# Redesigning a minibinder for bacterial methylenetetrahydrofolate reductase

The target is a bacterial methylenetetrahydrofolate reductase.

Target sequence: MGGVAIPERHIKKGDEHIRLFDKVDKGCSFFISQCVYSVNNTKDFLSDYYYTSIETDRDLVPIIFTLTPCGSLKTLQFMEWLGIDIPKWLNNDLKHSNDILSKSIDLCKNIAIEILDYSVTKNLPIGFNIESVAIRKEEIEASIELLKDIKGLMNR

Starting binder: HLNYTKEMVPELDDNGLLVVTFPIKIAEEDQDNFDEIEELARETLDEALELVEEDLDEDAEIVAIVSFAYWKTPSGSHLLVRVTARPRN

Here is the predicted structure of the unmutated complex.
């Protein structure tokens, strides 16, 4: 049974990892996150998750981090309408890009690499979820290519 | 050529919209078969989209949220393909 993790909530309250352990007690065996844009906030959350697991002698369950490519300004507007909290710097970088989809994919890859590099140092069980909010062919194909790239990174 | 198990899990979200989830477990010996895993993801996505479109009005403008999740456990790799249909308002 899977649950939801919200690392951005951890910034404000500092207790997201405790909520996950409570959900594990209720039967969750993995968690899928909301969309991730901040590596630093994600590392803050992961560090609390890791050290609390040691302090309380609990097993770590997998956390699957969501990456959401954006292929157009129309898609960006739709993501905002859905309530996805897109950072201002990213909004600006996408709006001014010559190739929004390529820029977005590169960002997703870089976020994944940084989370993986941190996770390896602590043997954290993580994965990635590639979520597309539009069913345009080129965005779906880019998501499949991103999945392939991330699986390659995870199996190095 | 992959050794995997696949299940189809239909459910309704809090708004009564169809969510089709395909959890897939891939045997450890096959986790490096990247091209075959990507073809499985694509094939499963097509299957999920067909199911969602059958439940929707022919004239409705629809947005689907599509996701591919991948993670590893000691017993193998997991791929999860999910489609959620939403009417565009």
């Amino acid at each position: 049974m899977g649950g939801v993790a919200i690392p951005e909530r951890h910034i404000k309250k500092g207790d997201e990892h405790i909520r996950l352990f409570d959900k594990v007690d209720k039967g969750c065996s993995f968690f899928i996150s909301q969309c991730v844009y901040s590596v630093n906030n994600t590392k803050d959350f992961l560090s609390d998750y890791y050290y609390t697991s040691i302090e309380t002698d609990r097993d770590l369950v997998p956390i699957i981090f969501t990456l959401t490519p954006c292929g157009s300004l129309k898609t960006l507007q739709f993501m905002e309408w859905l309530g996805i909290d897109i950072p201002k710097w990213l909004n600006n970088d996408l709006k001014h890009s010559n190739d929004i989809l390529s820029k977005s994919i590169d960002l997703c890859k870089n976020i994944a690499i940084e989370i993986l590099d941190y996770s390896v140092t602590k043997n954290l069980p993580i994965g990635f979820n590639i979520e597309s909010v539009a069913i345009r062919k080129e965005e779906i194909e880019a998501s499949i290519e991103l999945l392939k790239d991330i699986k390659g990174l995870m199996n190095r | 050529h992959l050794n995997y198990t696949k299940e189809m899990v239909p459910e309704l979200d809090d708004n009564g919209l169809l969510v089709v989830t395909f959890p897939i477990k891939i045997a450890e010996e096959d986790q490096d078969n990247f091209d075959e895993i990507e073809e499985l993801a694509r094939e499963t996505l097509d299957e999920a989209l067909e199911l969602v479109e059958e439940d929707l009005d022919e004239d409705a403008e629809i947005v689907a949220i599509v996701s591919f999740a991948y993670w590893k456990t000691p017993s193998g790799s997991h791929l999860l393909v999910r489609v959620t249909a939403r009417p565009r308002n």

All structures and binding outcomes here are computed, and none has been tested experimentally.

## Step 1: Phe68Lys and Lys72Gly

Following Phe68Lys and Lys72Gly, how does the binder compare with the starting design, our first running best?

Prediction: It binds far worse.

Both positions lie on the binder's fourth strand, which pairs with a target strand. Phe68 bonds backbone to backbone with the target's Ile130 and rests against its Ile144 and Leu147, while Lys72 meets target Met154 and hydrogen-bonds to Asn155. The variant has no reliable modeled placement. Putting a charge in a greasy site and deleting a contacting side chain could both be responsible.

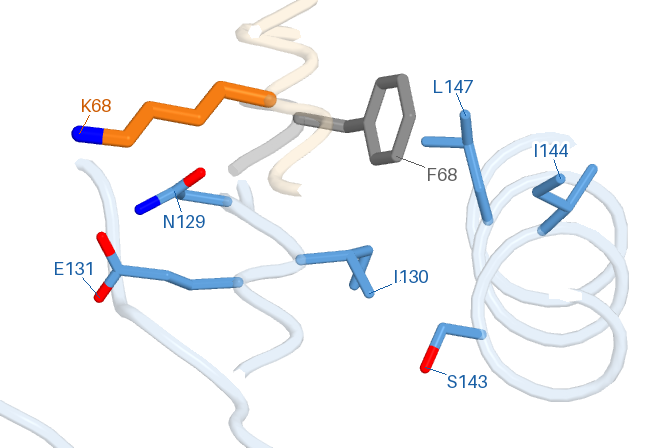
Phe68Lys near target Ile130, Ile144 and Leu147, with the old side chain gray, the new one orange and target residues blue. In every panel, a dashed line is a polar contact in that particular model; only those that persist from model to model count as bonds in the text.

## Step 2: Ile37Arg and Leu80Met

Do Ile37Arg and Leu80Met disrupt the binder's association with the target?

Prediction: Yes, severely.

On the binder's first helix, Ile37 leans on the target's Lys151, whereas arginine only grazes Lys151 and Asn155, possibly because like charges repel. On the binder's fifth strand, Met80 trades leucine's contact with target Phe30 for one with Ile32. New contacts elsewhere apparently fail to compensate.

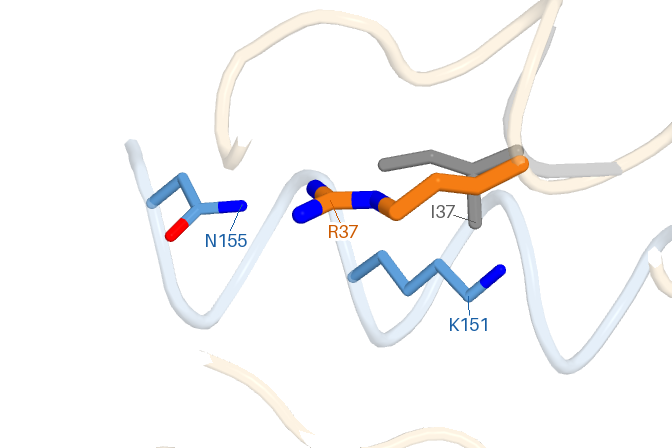
Ile37Arg beside target Lys151 and Asn155.

## Step 3: Asp35Lys and Leu80Gly

True or false: relative to the running best, Asp35Lys with Leu80Gly would favor binding.

Prediction: False; the pair would strongly disfavor it.

Asp35, on the binder's first helix, forms a salt bridge with the target's Lys148, which lysine cannot do. Gly80 has no side chain to reach target Phe30, and the binder's Trp71 also loses Phe30 and Pro62. Either the charge reversal or the thinner hydrophobic patch could explain the drop.

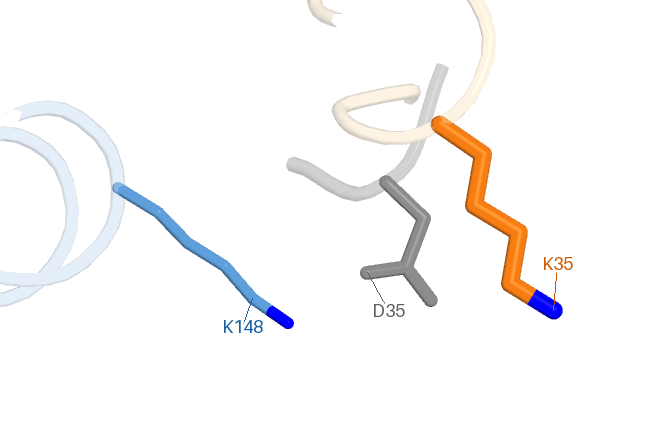
Asp35Lys beside target Lys148.

## Step 4: Arg42Glu and Tyr70Phe

True or false: Arg42Glu with Tyr70Phe would cost the binder some of its binding.

Prediction: True, much of it is lost.

The binder's helical Arg42 forms a salt bridge with target Glu141 and touches Ile144. Its Tyr70 pairs with the backbone of target Phe128 and lies against Lys151 and Met154. The variant yields no trustworthy arrangement. Glutamate facing glutamate is a plausible cause, though the missing tyrosine hydroxyl may matter too.

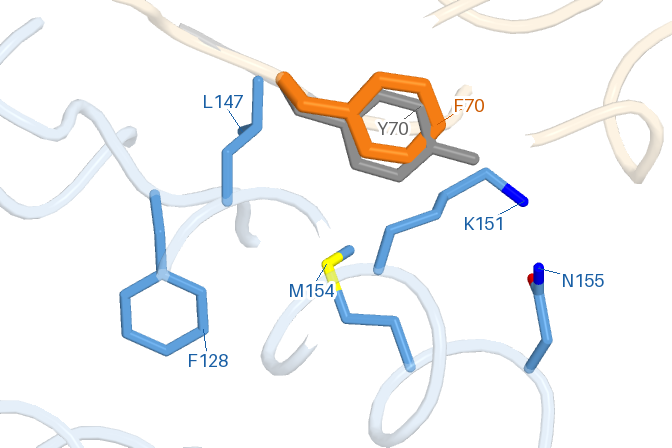
Tyr70Phe near target Phe128, Lys151 and Met154.

## Step 5: Val66Ala and Ala69Gly

After Val66Ala and Ala69Gly, how does the binder compare with the running best?

Prediction: It binds much worse.

The binder's Val66 makes a backbone hydrogen bond with target Ser132, and its Ala69 touches target Asn129. With both trimmed, the complex cannot be modeled with confidence. Valine favors strands more than alanine, and glycine adds flexibility, so the pairing strand may lose its shape.

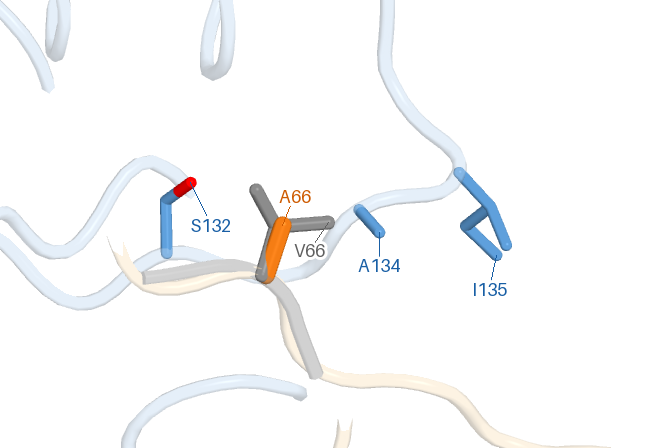
Val66Ala near target Ser132, Ala134 and Ile135.

## Step 6: Pro10Ile and Tyr70Trp

Do Pro10Ile and Tyr70Trp disrupt association with the target?

Prediction: No, association is promoted.

Position 10, on the binder's second strand, has no lasting target contact before or after. Trp70 keeps tyrosine's backbone bond to target Phe128 and its contacts with Lys151 and Met154, so the contacts alone don't explain the gain. The larger ring may cover those side chains better, or isoleucine may suit a strand better than proline. Both replacements enter the running best.

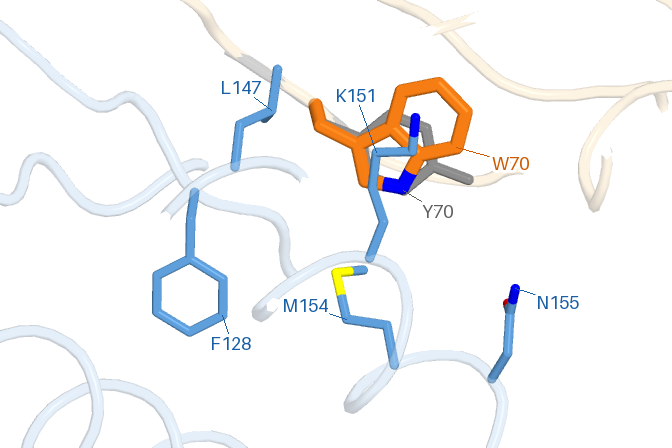
Tyr70Trp near target Phe128, Lys151 and Met154.

## Step 7: Phe34Trp and Phe68Glu

True or false: Phe34Trp with Phe68Glu would favor binding over the running best.

Prediction: False; binding would be strongly disfavored.

On the binder's first helix, Trp34 retains contact with target Lys151 and adds Asn155. Glu68 keeps the backbone pairing with target Ile130 and gains a backbone bond with Asn129, but gives up Ile144 and Leu147. Losing that hydrophobic contact is the likelier culprit, since a carboxylate is a poor partner for those residues.

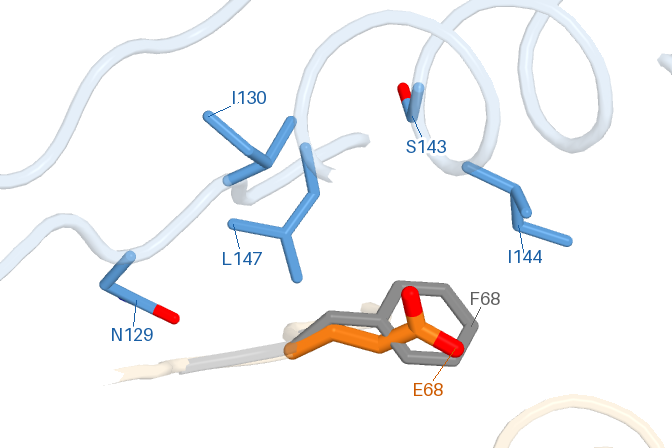
Phe68Glu near target Asn129, Ile130, Ile144 and Leu147.

## Step 8: Ile62Val and Phe68Tyr

True or false: Ile62Val with Phe68Tyr would cost the binder some binding.

Prediction: True, and the loss is large.

Shortening Ile62, on the binder's pairing strand, removes its contact with target Phe78. Tyr68 preserves phenylalanine's contacts and adds a backbone bond with target Asn129, while the binder's Ser67 switches to hydrogen-bonding with Glu131. Burying a hydroxyl may be costly, but the shorter Val62 could also be responsible.

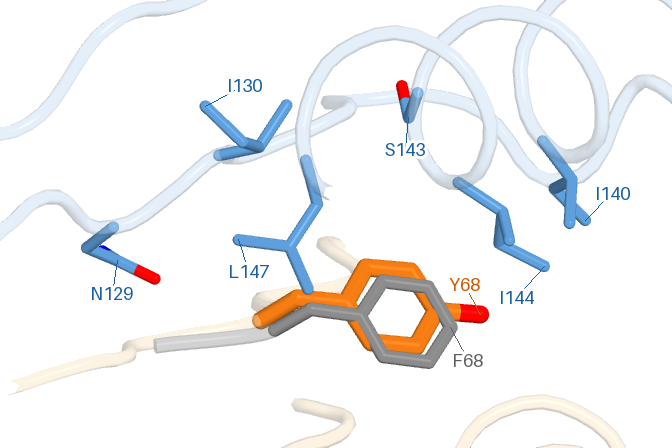
Phe68Tyr near target Asn129, Ile130, Ile144 and Leu147.

## Step 9: Phe68Trp and Arg82Lys

With Phe68Trp and Arg82Lys, how does the binder compare with the running best?

Prediction: It binds far worse.

Trp68 retains target Ile144 and Leu147, lies against Ile130, and adds hydrogen bonds with Asn129 and Ser143. On the binder's fifth strand, Lys82 loses arginine's faint touch on target Glu131, and the binder's Ser67 stops resting against that residue. The contacts don't readily explain so large a drop. The site may suit phenylalanine's size and nonpolar ring, although every alternative comes with a second replacement.

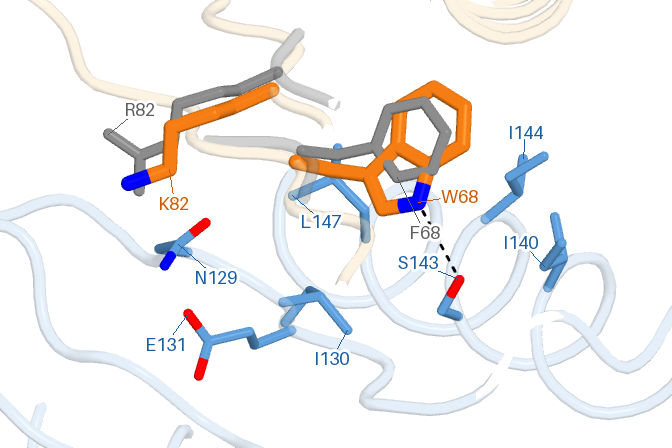
Phe68Trp and Arg82Lys, with target Ile130, Glu131, Ser143, Ile144 and Leu147.

## Step 10: Glu38Ser and Lys72Phe

Do Glu38Ser and Lys72Phe disrupt association with the target?

Prediction: Yes, badly.

The binder's helical Glu38 touches target Ile144 and forms a salt bridge with Lys148; serine merely rests against Lys148. Phe72 contacts target Met154 but cannot make lysine's hydrogen bond to Asn155. Other binder residues lose target Phe78, Glu131 and Phe30, suggesting that removing these polar links loosens the wider interface.

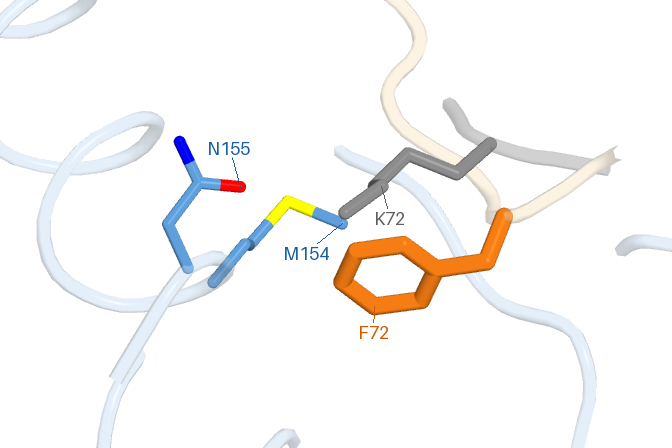
Lys72Phe beside target Met154 and Asn155.

## Step 11: Val63His and Ser67Leu

True or false: relative to the running best, Val63His with Ser67Leu would favor binding.

Prediction: False; the pair would disfavor it heavily.

On the binder's pairing strand, Val63 brushes target Ile135 and Ser67 sits against target Glu131. The variant has no dependable modeled position. Both new side chains are bulkier, so crowding is possible, and leucine is an unpromising neighbor for a glutamate.

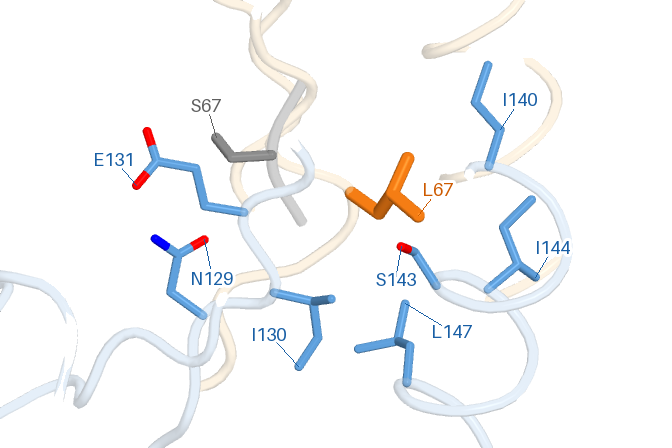
Ser67Leu near target Asn129, Ile130 and Glu131.

## Step 12: Asp35Glu and Leu79Ile

True or false: Asp35Glu with Leu79Ile would cost the binder some binding.

Prediction: True, binding is lost.

In the running best, the binder's Asp35 only skims target Lys148, and Leu79, on its fifth strand, skims Leu147. Neither replacement holds a steady contact, and target Phe78 passes from the binder's Ile62 to its Val63. Shape may matter here even when charge and hydrophobicity are conserved.

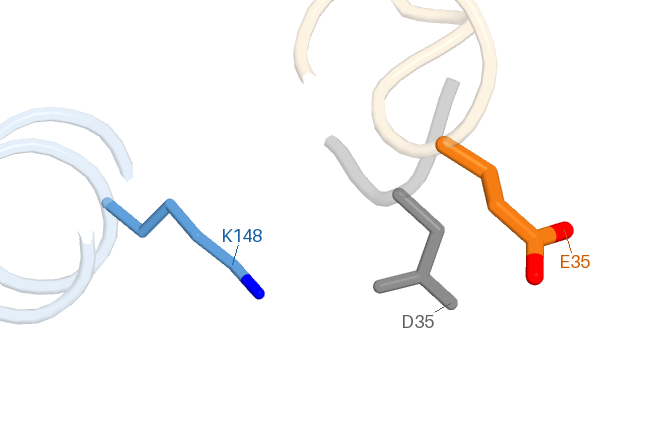
Asp35Glu beside target Lys148.

## Step 13: Ile37Gln and Ala69Thr

Following Ile37Gln and Ala69Thr, how does the binder compare with the running best?

Prediction: It binds comparably.

Gln37 turns a marginal contact with target Lys151 into a hydrogen bond. Thr69 keeps alanine's contact with target Asn129, hydrogen-bonds to it and reaches Ile64. Meanwhile, the binder's Phe68 loses target Leu147. Gains and losses may cancel, and the running best stays unchanged.

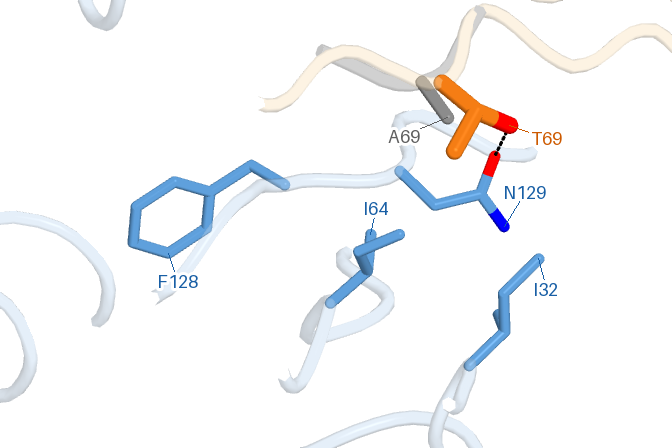
Ala69Thr near target Ile64 and Asn129.

## Step 14: Glu38Asp and Thr73Glu

Do Glu38Asp and Thr73Glu disrupt association with the target?

Prediction: No, they promote it.

Asp38 still touches target Ile144 and Lys148, but its salt bridge moves from Lys148 to Lys151. On the pairing strand, Glu73 reaches target Pro62, where threonine had no steady partner. The shorter acid may fit the target's lysines better, or the added reach may help, even though the binder's Phe68 loses Leu147. Both replacements are carried forward.

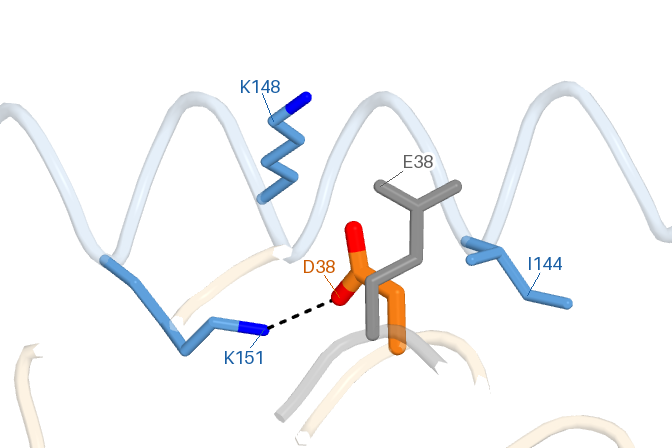
Glu38Asp near target Ile144, Lys148 and Lys151.

## Step 15: Leu17Ser and Asp57Gly

True or false: Leu17Ser with Asp57Gly would favor binding over the running best.

Prediction: True.

Neither position 17, on the binder's third strand, nor position 57, in a loop, has steady target contact before or after. Elsewhere, the binder's Arg42 settles against target Glu141 and its Ser67 hydrogen-bonds to Asn129, while its Glu61 loses a salt bridge with target Lys74. The effect seems indirect, perhaps a small adjustment of the fold. Both replacements join the running best.

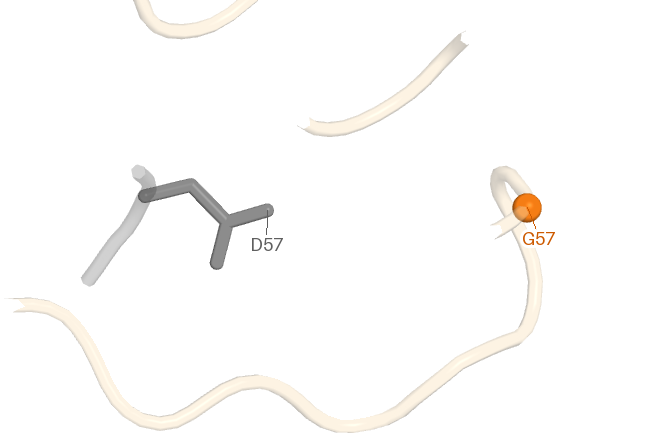
Asp57Gly, with the old binder laid onto the new pose and no target residue close enough to draw.

## Step 16: Ile37Leu and Leu45Glu

True or false: Ile37Leu with Leu45Glu would cost the binder some binding.

Prediction: True, a great deal is lost.

On the binder's first helix, Ile37 lightly touches target Lys151 and Leu45 rests on Ile140. The variant's placement is too uncertain to read contacts from. A charge against hydrophobic Ile140 looks more damaging than exchanging isoleucine for leucine, but the two are not separated.

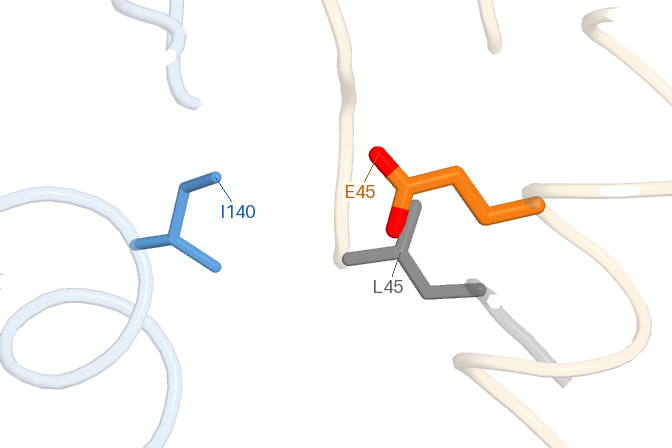
Leu45Glu beside target Ile140.

## Step 17: Glu73Phe and Leu80Ala

After Glu73Phe and Leu80Ala, how does the binder compare with the running best?

Prediction: It binds much worse.

Phe73 keeps target Pro62 and adds Pro125. Ala80 no longer reaches target Phe30, and the binder's Trp71 loses Phe30 and Pro62, just as in the Leu80Gly variant. That repetition suggests Leu80 both contacts the target and supports Trp71.

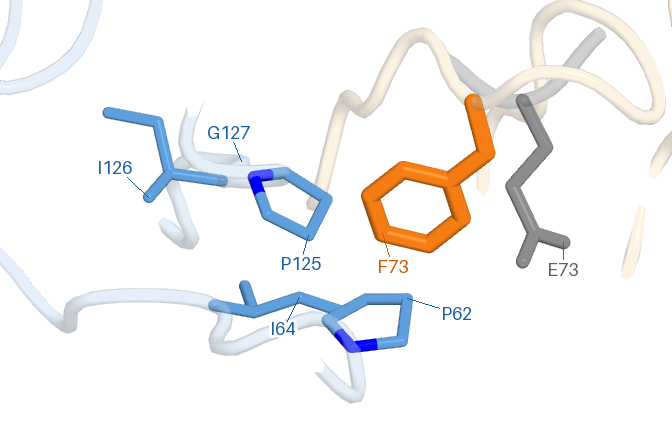
Glu73Phe near target Pro62 and Pro125.

## Step 18: Ile65Leu and Ala69Glu

Do Ile65Leu and Ala69Glu disrupt association with the target?

Prediction: Yes, strongly.

On the pairing strand, Leu65 keeps target Val133 but loses isoleucine's contact with Glu131. Glu69 still touches target Asn129, yet the binder's Ser67 loses its hydrogen bond there, and contacts along the binder's helix shift. Position 69 may prefer something compact and uncharged, and leucine may suit the strand less well than isoleucine.

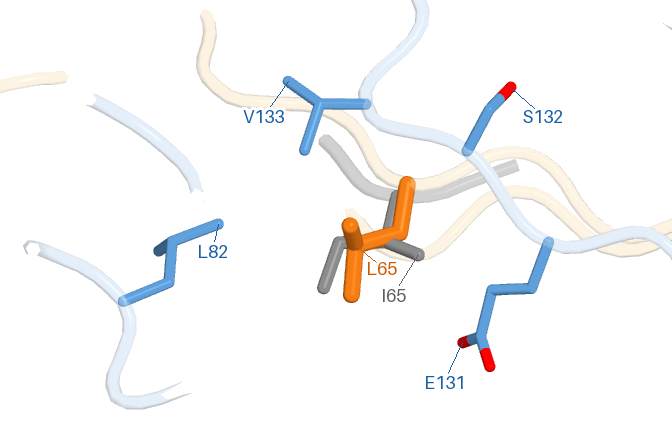
Ile65Leu near target Glu131 and Val133.

## What this target wants from a binder

The overall best comes from step 15 and carries Pro10Ile, Leu17Ser, Glu38Asp, Asp57Gly, Tyr70Trp and Thr73Glu. Its interface is confidently modeled, and it is predicted to bind far better than the start.

Final binder: HLNYTKEMVIELDDNGSLVVTFPIKIAEEDQDNFDEIDELARETLDEALELVEEDLGEDAEIVAIVSFAWWKEPSGSHLLVRVTARPRN

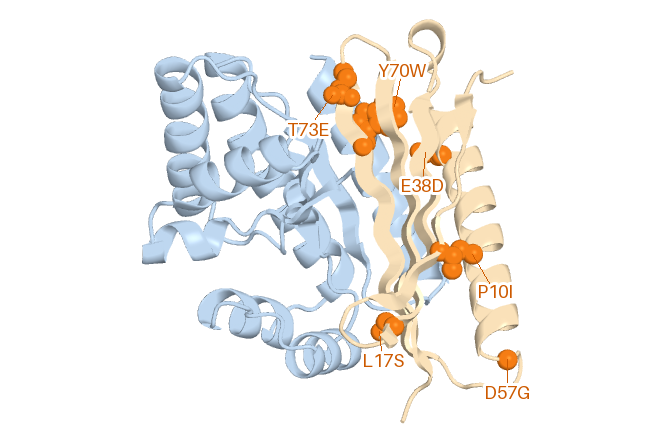
The final complex, with the target pale blue, the binder pale orange and side chains that differ from the start as orange spheres.

Because replacements come in pairs, these preferences are inferences. The predictions favor a binder strand whose Val66, Phe68 and Trp70 pair with the backbone of target Ser132, Ile130 and Phe128. They favor phenylalanine at 68 against target Ile140 and Ile144, and a large aromatic at 70 over Leu147, Lys151 and Met154.

Facing target Glu131 and Asn129, they favor a branched Ile65, a small polar Ser67, and alanine or possibly threonine at 69. The binder's Trp71 and Leu80 cover target Phe30, its Lys72 hydrogen-bonds to Asn155, and its Glu73 reaches Pro62.

On the binder's helix, the predictions favor complementary charges: Asp35 and Asp38 opposite target Lys148 and Lys151, and Arg42 opposite Glu141. Hydrophobic Phe34 lies over those lysines, and Leu45 covers target Ile140.

The predictions disfavor reversing those charges, putting a charge at binder position 45 or 68, enlarging Phe68, shrinking Leu80 or introducing glycine into the pairing strand. Extra contacts alone do not ensure better predicted binding, while changes away from the interface can improve it.